The target was a Nudix hydrolase domain-containing protein.

Target sequence: MELLDSRMDFQGCKIALICGDKVLTILRDDKDDIPCPNMWELPGGGREGNESPFECAAREVYEELGIHLDEDCLLWSKIYPSVIFKDKQSVFMVGQLRQEQFDNITFGDEGQAYKLMPIEEFLKSKQAVPQLQGRLRDYLEEGL

Starting minibinder: GEESLEEKVEEAVEALEELIEEGELVDEDVEELLDKLVDRMPPRVRNYVKRAMEDDYTPEDQEEFLKKSIKLLMEEMGEDFDLEEFLKEQ

Structure prediction before any mutation:
């Protein structure tokens, strides 16, 4: 597996931050001008500048949740073809979250809510983004 | 009678899908087309397109992305909006 670095051409990233048997989720705004409104998702977003995939995830997590991630938290990563542009890529990451990091969240201005959701609940929820359910399931089947 | 908005959206999506399936539009051409059209899109449509590209979500594959984008465009531009004419302006 090649290292994920800034030379990789990717459009965006998402990171599943796991604490025990739970994953940190964000409830998307209920707006009709965004995709998947009012659904539970995972932190992440679009690449800025020449960020590496981890730098992108760390920036988004800080902006959304006020948490400073260290790359040592990474457990797994996988590259996926972009849904919209097949010759571009997105990166899905899984990292370890400590309870004290969750307890000290400073929630940003995007999203309605956040919580640690049991992984099994996230995977079965009809209100969770299906793509993220699939990618987290890939981790559970391939990365353990 | 008149076509419903839903019927007009489906027809527009089918036309774009034919271009994509014929290989006439690759991802680079779609991205270039969107760049040319972004300033002409109403703000609400532009926001949806931008967020979709950044979030890269499924199950909203390219077809669903196009359907929603066209639906929003028709809602903002009005019932008499002609997608073909909108796309022809270069």
């Amino acid at each position: 597996m090649e290292l994920l670095d800034s030379r990789m051409d990717f459009q965006g990233c998402k990171i599943a931050l796991i604490c025990g048997d739970k994953v940190l989720t964000i409830l998307r705004d209920d707006k009709d001008d965004i995709p998947c409104p009012n659904m539970w998702e995972l932190p992440g977003g679009g690449r800025e500048g020449n960020e590496s995939p981890f730098e992108c995830a760390a920036r988004e997590v800080y902006e959304e949740l006020g948490i400073h991630l260290d790359e040592d938290c990474l457990l797994w990563s996988k590259i996926y073809p972009s849904v919209i542009f097949k010759d571009k890529q997105s990166v899905f990451m899984v990292g370890q979250l400590r309870q004290e990091q969750f307890d000290n969240i400073t929630f940003g201005d995007e999203g309605q809510a956040y919580k640690l959701m049991p992984i099994e609940e996230f995977l079965k929820s009809k209100q969770a983004v299906p793509q993220l359910q699939g990618r987290l399931r890939d981790y559970l089947e391939e990365g353990l | 009678g008149e076509e419903s908005l839903e019927e007009k959206v489906e027809e527009a999506v089918e036309a774009l899908e034919e271009l994509i399936e014929e290989g006439e539009l690759v991802d680079e051409d779609v991205e270039e087309l969107l760049d040319k059209l972004v300033d002409r899109m109403p703000p609400r449509v532009r926001n949806y397109v931008k967020r979709a590209m950044e979030d890269d979500y499924t199950p909203e594959d390219q077809e669903e992305f196009l359907k929603k984008s066209i639906k929003l465009l028709m809602e903002e531009m009005g019932e008499d909006f002609d997608l073909e004419e909108f796309l022809k302006e270069q």

All structures and binding outcomes here were computed, and none was measured experimentally.

For mutant Glu31→Ala, predicted affinity was higher than for the starting design, making it the incumbent. In binder helix 2, glutamate had formed a salt bridge with target Lys88 and rested against Phe85. Alanine gave up the bridge but touched both Ile84 and Phe85, suggesting that a small nonpolar group suited this hydrophobic loop.

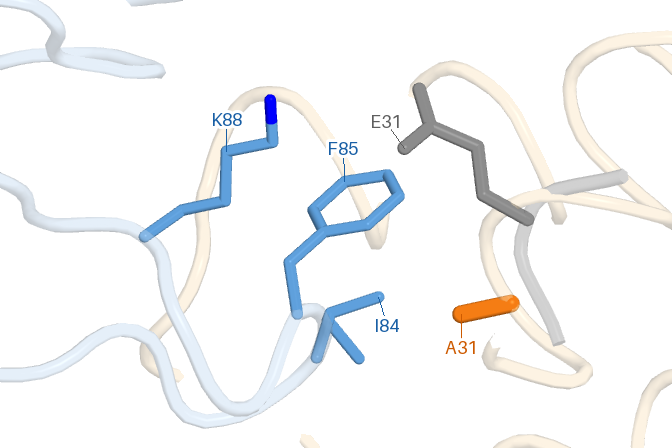
Glu31→Ala, with the old side chain gray, the new one orange, and target Ile84, Phe85 and Lys88 blue. Each close-up shows one of several predicted models, with close polar atoms joined by dashes; the description keeps to bonds found in a majority of the models.

Mutant Tyr48→Ile + Ala52→Val performed worse than the incumbent in the prediction and was dropped. In helix 3, Tyr48 had lain along target Asp33, Ile34 and Pro35, with a backbone hydrogen bond to Asp33, while Ala52 grazed Pro35 and Ile84. The mutant could not be placed reliably; its β-branched side chains may have suited the helix poorly.

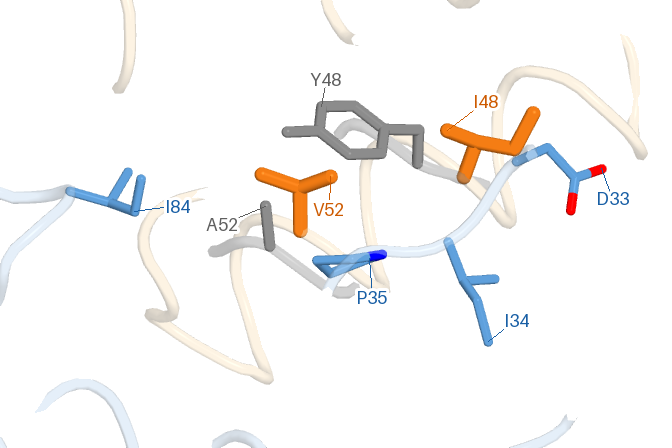
Tyr48→Ile + Ala52→Val beside target Asp33, Ile34, Pro35 and Ile84.

Following Tyr57→Ile, predicted binding was reduced, and the incumbent stayed. This loop tyrosine had hydrogen-bonded to target Lys14, Arg28 and Glu41. Isoleucine lay against Arg28, Cys36 and Val129 but had no hydroxyl, so the lost bonds were a likely cost in this background.

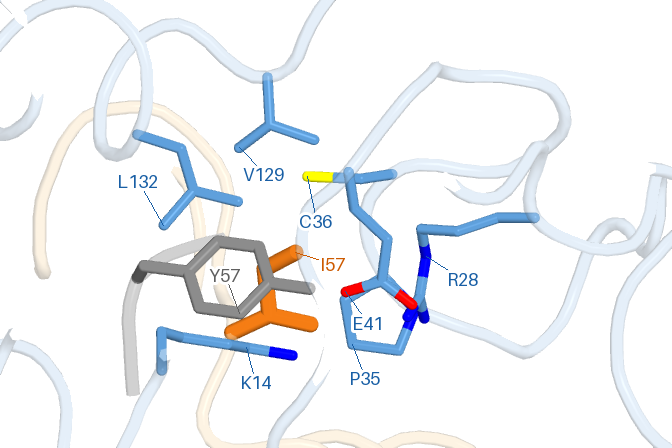
Tyr57→Ile among target Lys14, Arg28, Cys36, Glu41 and Val129.

The modelled grip of mutant Met53→Lys neither tightened nor loosened, and it was not adopted. Both side chains leaned from helix 3 onto target Phe85, lysine's hydrocarbon stem probably standing in for methionine. A new backbone hydrogen bond to target Gln11 brought no evident benefit.

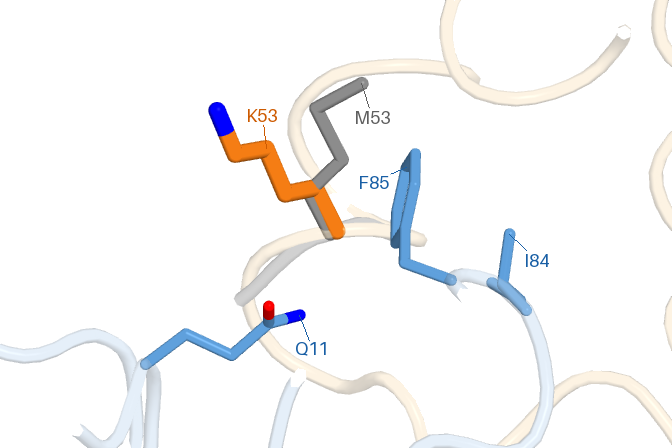
Met53→Lys near target Gln11, Ile84 and Phe85.

For Tyr48→Phe + Glu54→Tyr + Phe65→Leu, predicted affinity was lower, and the incumbent stood. The original residues had touched the target's Asp33–Pro35 loop, Gly46 and Ile84, respectively. With no dependable model of the mutant complex, the loss could not be traced to any one contact.

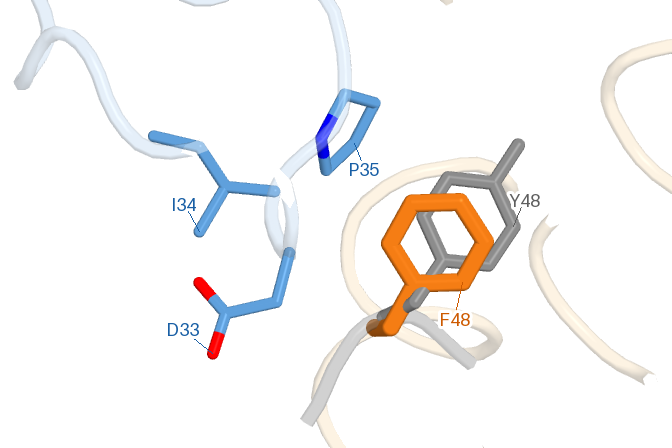
Tyr48→Phe beside target Asp33, Ile34 and Pro35.

Mutant Met53→Lys + Asp55→Glu + Thr58→Leu was predicted to outperform the incumbent and replaced it. Lys53 still met target Phe85, and Glu55 preserved salt bridges to target Lys14 and Arg28. In the binder loop, Leu58 kept target Pro35 and exchanged Cys36 for Val129 and Leu132. That hydrophobic contact plausibly helped, although only the neutral Met53→Lys had been tested alone.

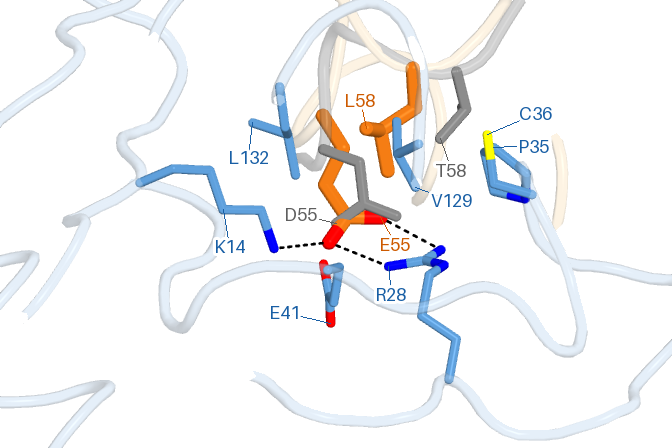
Asp55→Glu + Thr58→Leu with target Lys14, Arg28, Pro35, Val129 and Leu132.

Following Ser4→Glu, computed binding was essentially unaltered, and serine stayed. Neither residue made lasting contact with the target from this loop near the binder's N-terminus.

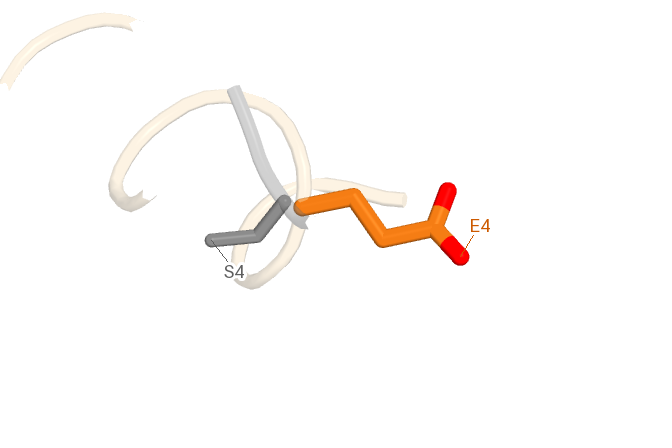
Ser4→Glu, with no target residue close enough to draw.

The predicted grip of Tyr57→Ile + Glu60→Gly + Gln62→Tyr tightened, and all three were kept. Ile57 nestled against target Arg28, Cys36, Val129 and Leu132. Gly60 only brushed target Gln131, and Tyr62 forfeited glutamine's hydrogen bond to the target's Ile84 backbone. Binder Asp56 gained a salt bridge to target Arg135 and a hydrogen bond to the Val83 backbone. Tyr57 had already lost its hydrogen bonds in the incumbent, which may explain why a previously harmful mutation was now tolerated, though its companions could also have compensated.

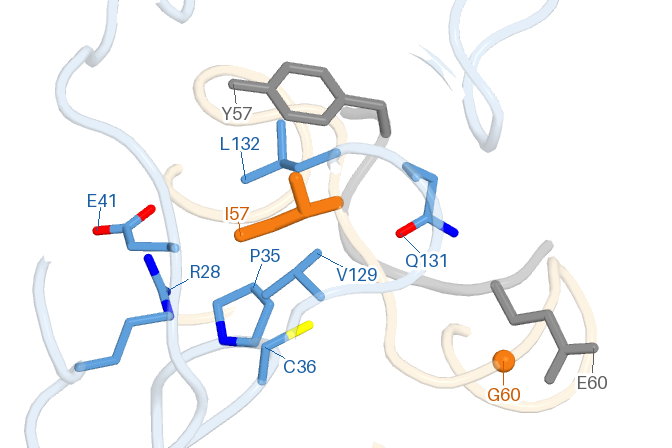
Tyr57→Ile + Glu60→Gly with target Arg28, Cys36, Val129, Gln131 and Leu132.

For Leu37→Asn + Glu84→Leu, predicted affinity was higher, giving a new incumbent. Neither position, in binder helices 2 and 5, consistently reached the target before or after. Binder Glu55 regained a bridge to target Lys14 lost in the previous step, and Gly60 made a backbone hydrogen bond to target Gln131, but the contacts did not explain how the mutations acted.

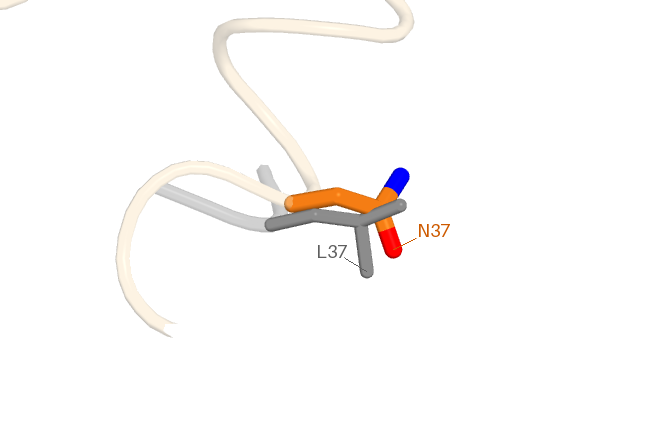
Leu37→Asn, with no target residue near enough to show.

Mutant Asn47→Trp + Ala52→Arg + Lys68→His performed far worse in the prediction and was discarded. Asn47 had hydrogen-bonded to target Asp33, and Lys68, in helix 4, to the target's Asp32 backbone. No trustworthy pose emerged, so broken bonds and crowding around binder position 52 remained conjectures.

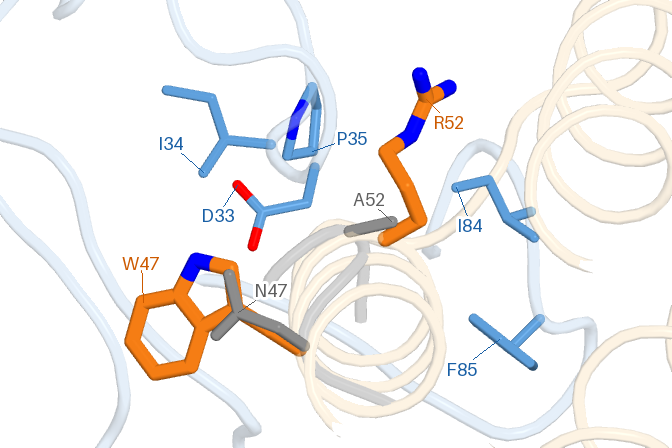
Asn47→Trp + Ala52→Arg laid onto the earlier design's pose, with target Asp33, Pro35, Ile84 and Phe85.

Following Arg51→Val + Glu55→Gly + Phe65→Leu, predicted binding was sharply reduced, and none was kept. Arg51 had contacted target Pro35, and Phe65 target Ile84. The new arrangement was uncertain, but glycine could not supply Glu55's salt bridges to target Lys14 and Arg28, and may also have destabilized helix 3.

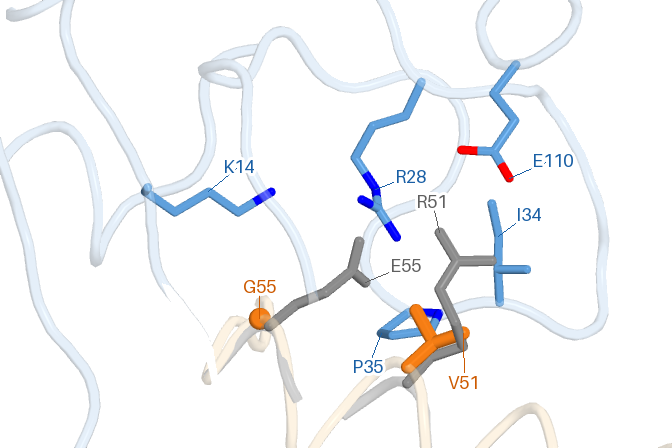
Arg51→Val + Glu55→Gly near target Lys14, Arg28, Ile34 and Pro35.

The modelled grip of Asn47→Arg + Pro59→Trp + Leu72→His loosened greatly, so the incumbent remained. Arg47 traded hydrogen bonds with target Asp33 for a salt bridge, Trp59 met target Pro35 and Ile84 instead of Cys36 and Met39, and His72 bonded to the target's Asp32 backbone. Binder Tyr48 lost target Pro35, however, and Asp56 lost its bond to target Ser82. The bulkier residues may have displaced more useful contacts.

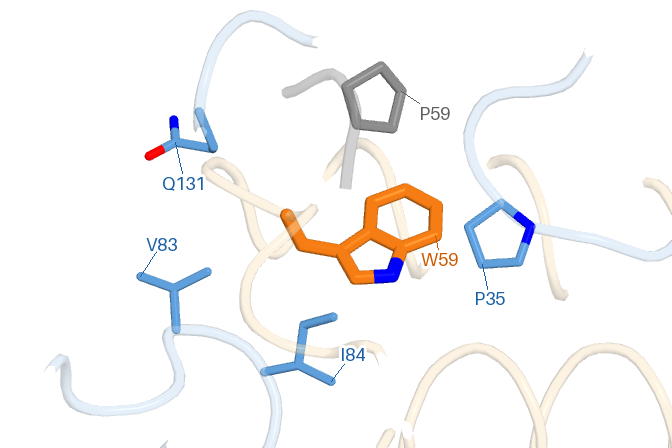
Pro59→Trp, with the old binder laid onto the new pose, beside target Pro35, Val83, Ile84 and Gln131.

For Arg44→Tyr + Tyr48→Leu + Pro59→Asn, predicted affinity was far lower, and the mutant was rejected. Its placement was unresolved. Possible costs included Arg44's salt bridge to target Asp32, Tyr48's ring along the target's Asp33–Pro35 loop, and the rigid Pro59 against target Cys36 and Met39.

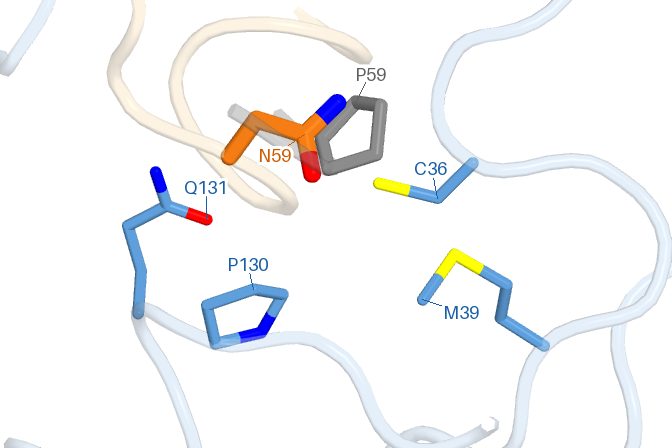
Pro59→Asn laid onto the earlier design's pose, with target Cys36, Met39, Pro130 and Gln131.

Mutant Glu17→Arg + Val26→Pro + Glu64→Asp performed better in the prediction and became the incumbent. These positions, in helix 1, a loop and helix 4, had no persistent target contact in either form. Binder Leu58 picked up target Val83, while contacts with target Gln11 and Cys36 lapsed at binder positions 53 and 59. These shifts did not clearly explain the gain.

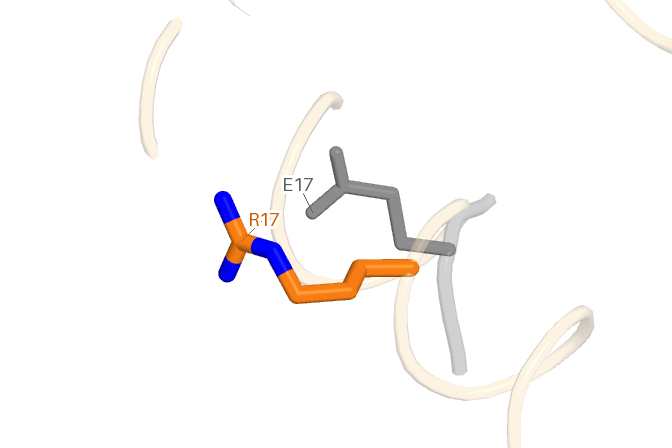
Glu17→Arg, with no target residue within drawing distance.

Following Arg51→Asn + Ala52→Phe + Leu58→Tyr, computed binding was greatly reduced, and the incumbent was retained. Asn51 lost target Ile34, and Tyr58 lost target Val83 and Ile84. Phe52 spread across target Pro35, Ile84 and Phe85, but binder Asn47 and Tyr48 lost their hydrogen bonds to target Asp33, as though added bulk had levered helix 3 away.

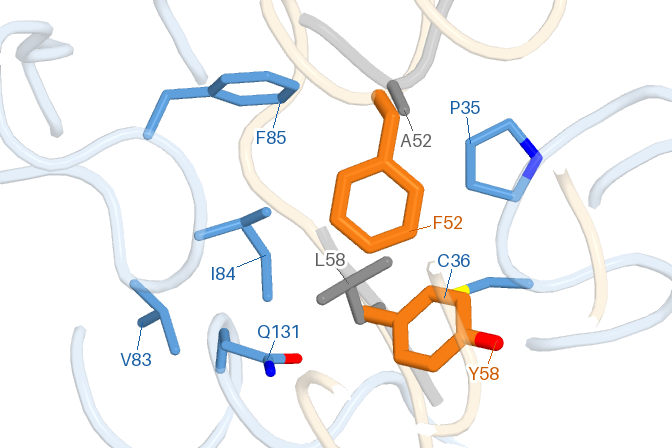
Ala52→Phe + Leu58→Tyr with target Pro35, Val83, Ile84, Phe85 and Gln131.

The predicted grip of Ala31→Ile + Arg51→Trp + Leu58→His loosened markedly, and the mutant was set aside. Ile31 added target Ile84, Trp51 kept target Ile34 and Pro35, and the more polar His58 lost target Val83. The hydrogen bonds from binder Asn47 and Tyr48 to target Asp33 again vanished, possibly outweighing the new nonpolar contacts.

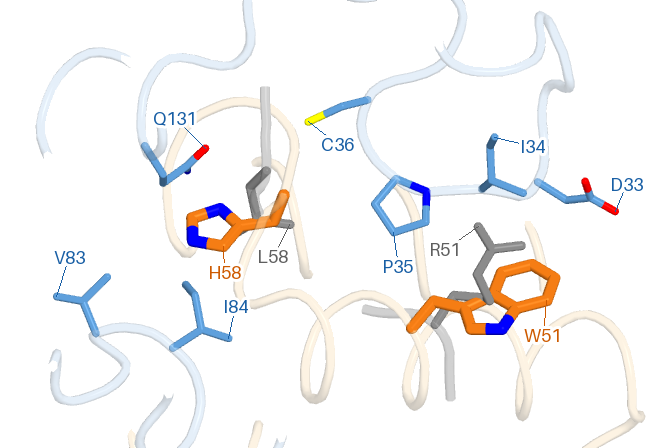
Arg51→Trp + Leu58→His with target Asp33, Ile34, Pro35, Val83 and Ile84.

For Glu54→Thr + Ile57→Glu + Leu58→Ser, predicted affinity was far lower, and nothing was carried forward. Thr54 only skimmed target Gly46, and Ser58 gave up target Val83 and Ile84. Glu57 bridged to target Lys14 and Arg28 but sat near the like-charged Glu41 and left Cys36, Val129 and Leu132. The hydrogen bonds to target Asp33 disappeared too. New salt bridges apparently could not offset these losses.

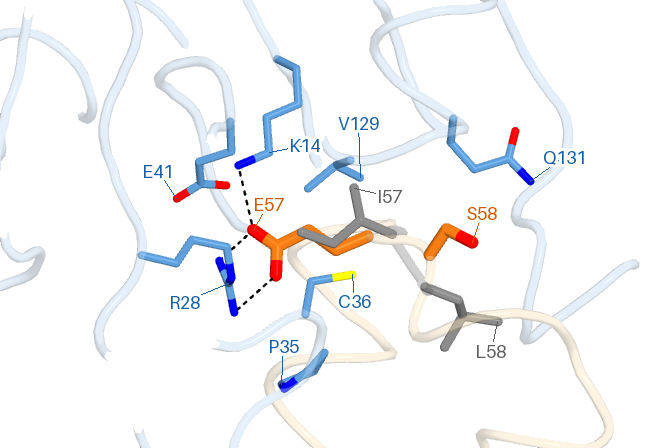
Ile57→Glu + Leu58→Ser among target Lys14, Arg28, Cys36, Glu41 and Val129.

Mutant Ala52→Arg + Glu55→Tyr + Leu58→Met was predicted to perform far worse and was dropped. No credible complex was obtained. The mutations removed the charge paired with target Lys14 and Arg28, replaced the leucine against Val83 and Ile84, and put a long cation where alanine had grazed Pro35; any of these could have contributed.

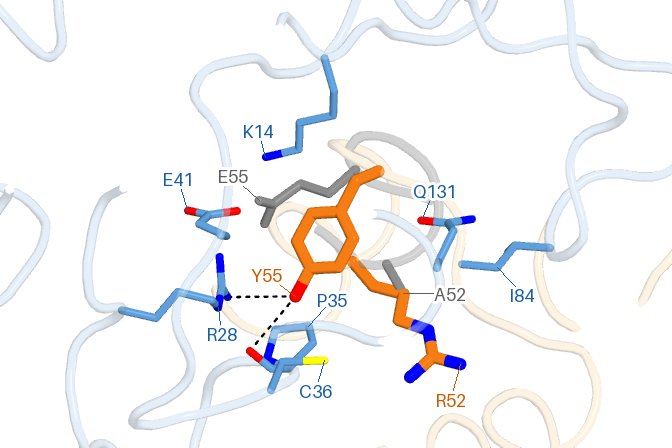
Ala52→Arg + Glu55→Tyr near target Lys14, Arg28, Pro35, Glu41 and Ile84.

The best design was the incumbent established by Glu17→Arg + Val26→Pro + Glu64→Asp, with predicted binding far better than at the start. It also carried Glu31→Ala + Leu37→Asn + Met53→Lys + Asp55→Glu + Tyr57→Ile + Thr58→Leu + Glu60→Gly + Gln62→Tyr + Glu84→Leu.

Final sequence: GEESLEEKVEEAVEALRELIEEGELPDEDVAELLDKNVDRMPPRVRNYVKRAKEEDILPGDYEDFLKKSIKLLMEEMGEDFDLLEFLKEQ

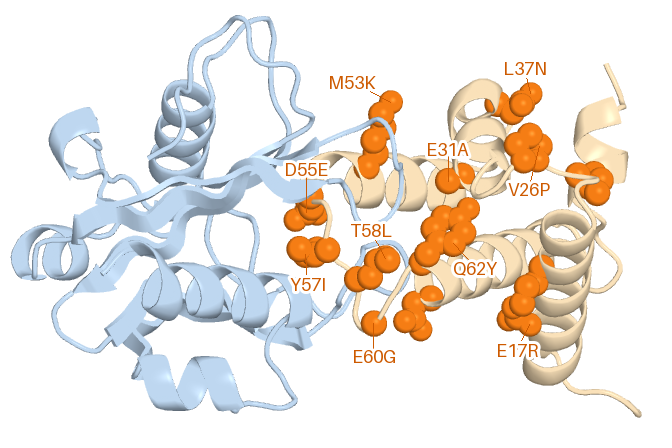
The final complex, with the target pale blue, the binder pale orange, and side chains that differ from the start as orange spheres.

Overall, the predictions favored an interface carried by binder helix 3 and the following loop. Binder Arg44, Asn47 and Tyr48 offered the target's Asp32–Pro35 loop a positive charge, hydrogen bonds and an aromatic ring, supported by Lys68. Acidic residues suited binder position 55, facing target Lys14 and Arg28, and position 56, facing target Ser82, Ser90 and Arg135. Aliphatic side chains suited binder positions 57 and 58, although Ile57 succeeded only alongside other mutations, with Leu58 in place. Target Ile84 and Phe85 were covered by a small residue at binder position 31, a long side chain at 53 and aromatics at 62 and 65.

The predictions disfavored mutants that enlarged binder Ala52, replaced Asn47, Tyr48, Arg51 or Leu58, or removed the acid at 55, though these changes always came in combinations and none could be blamed alone. Extra bulk or salt bridges did not rescue any design that lost the hydrogen bonds to target Asp33.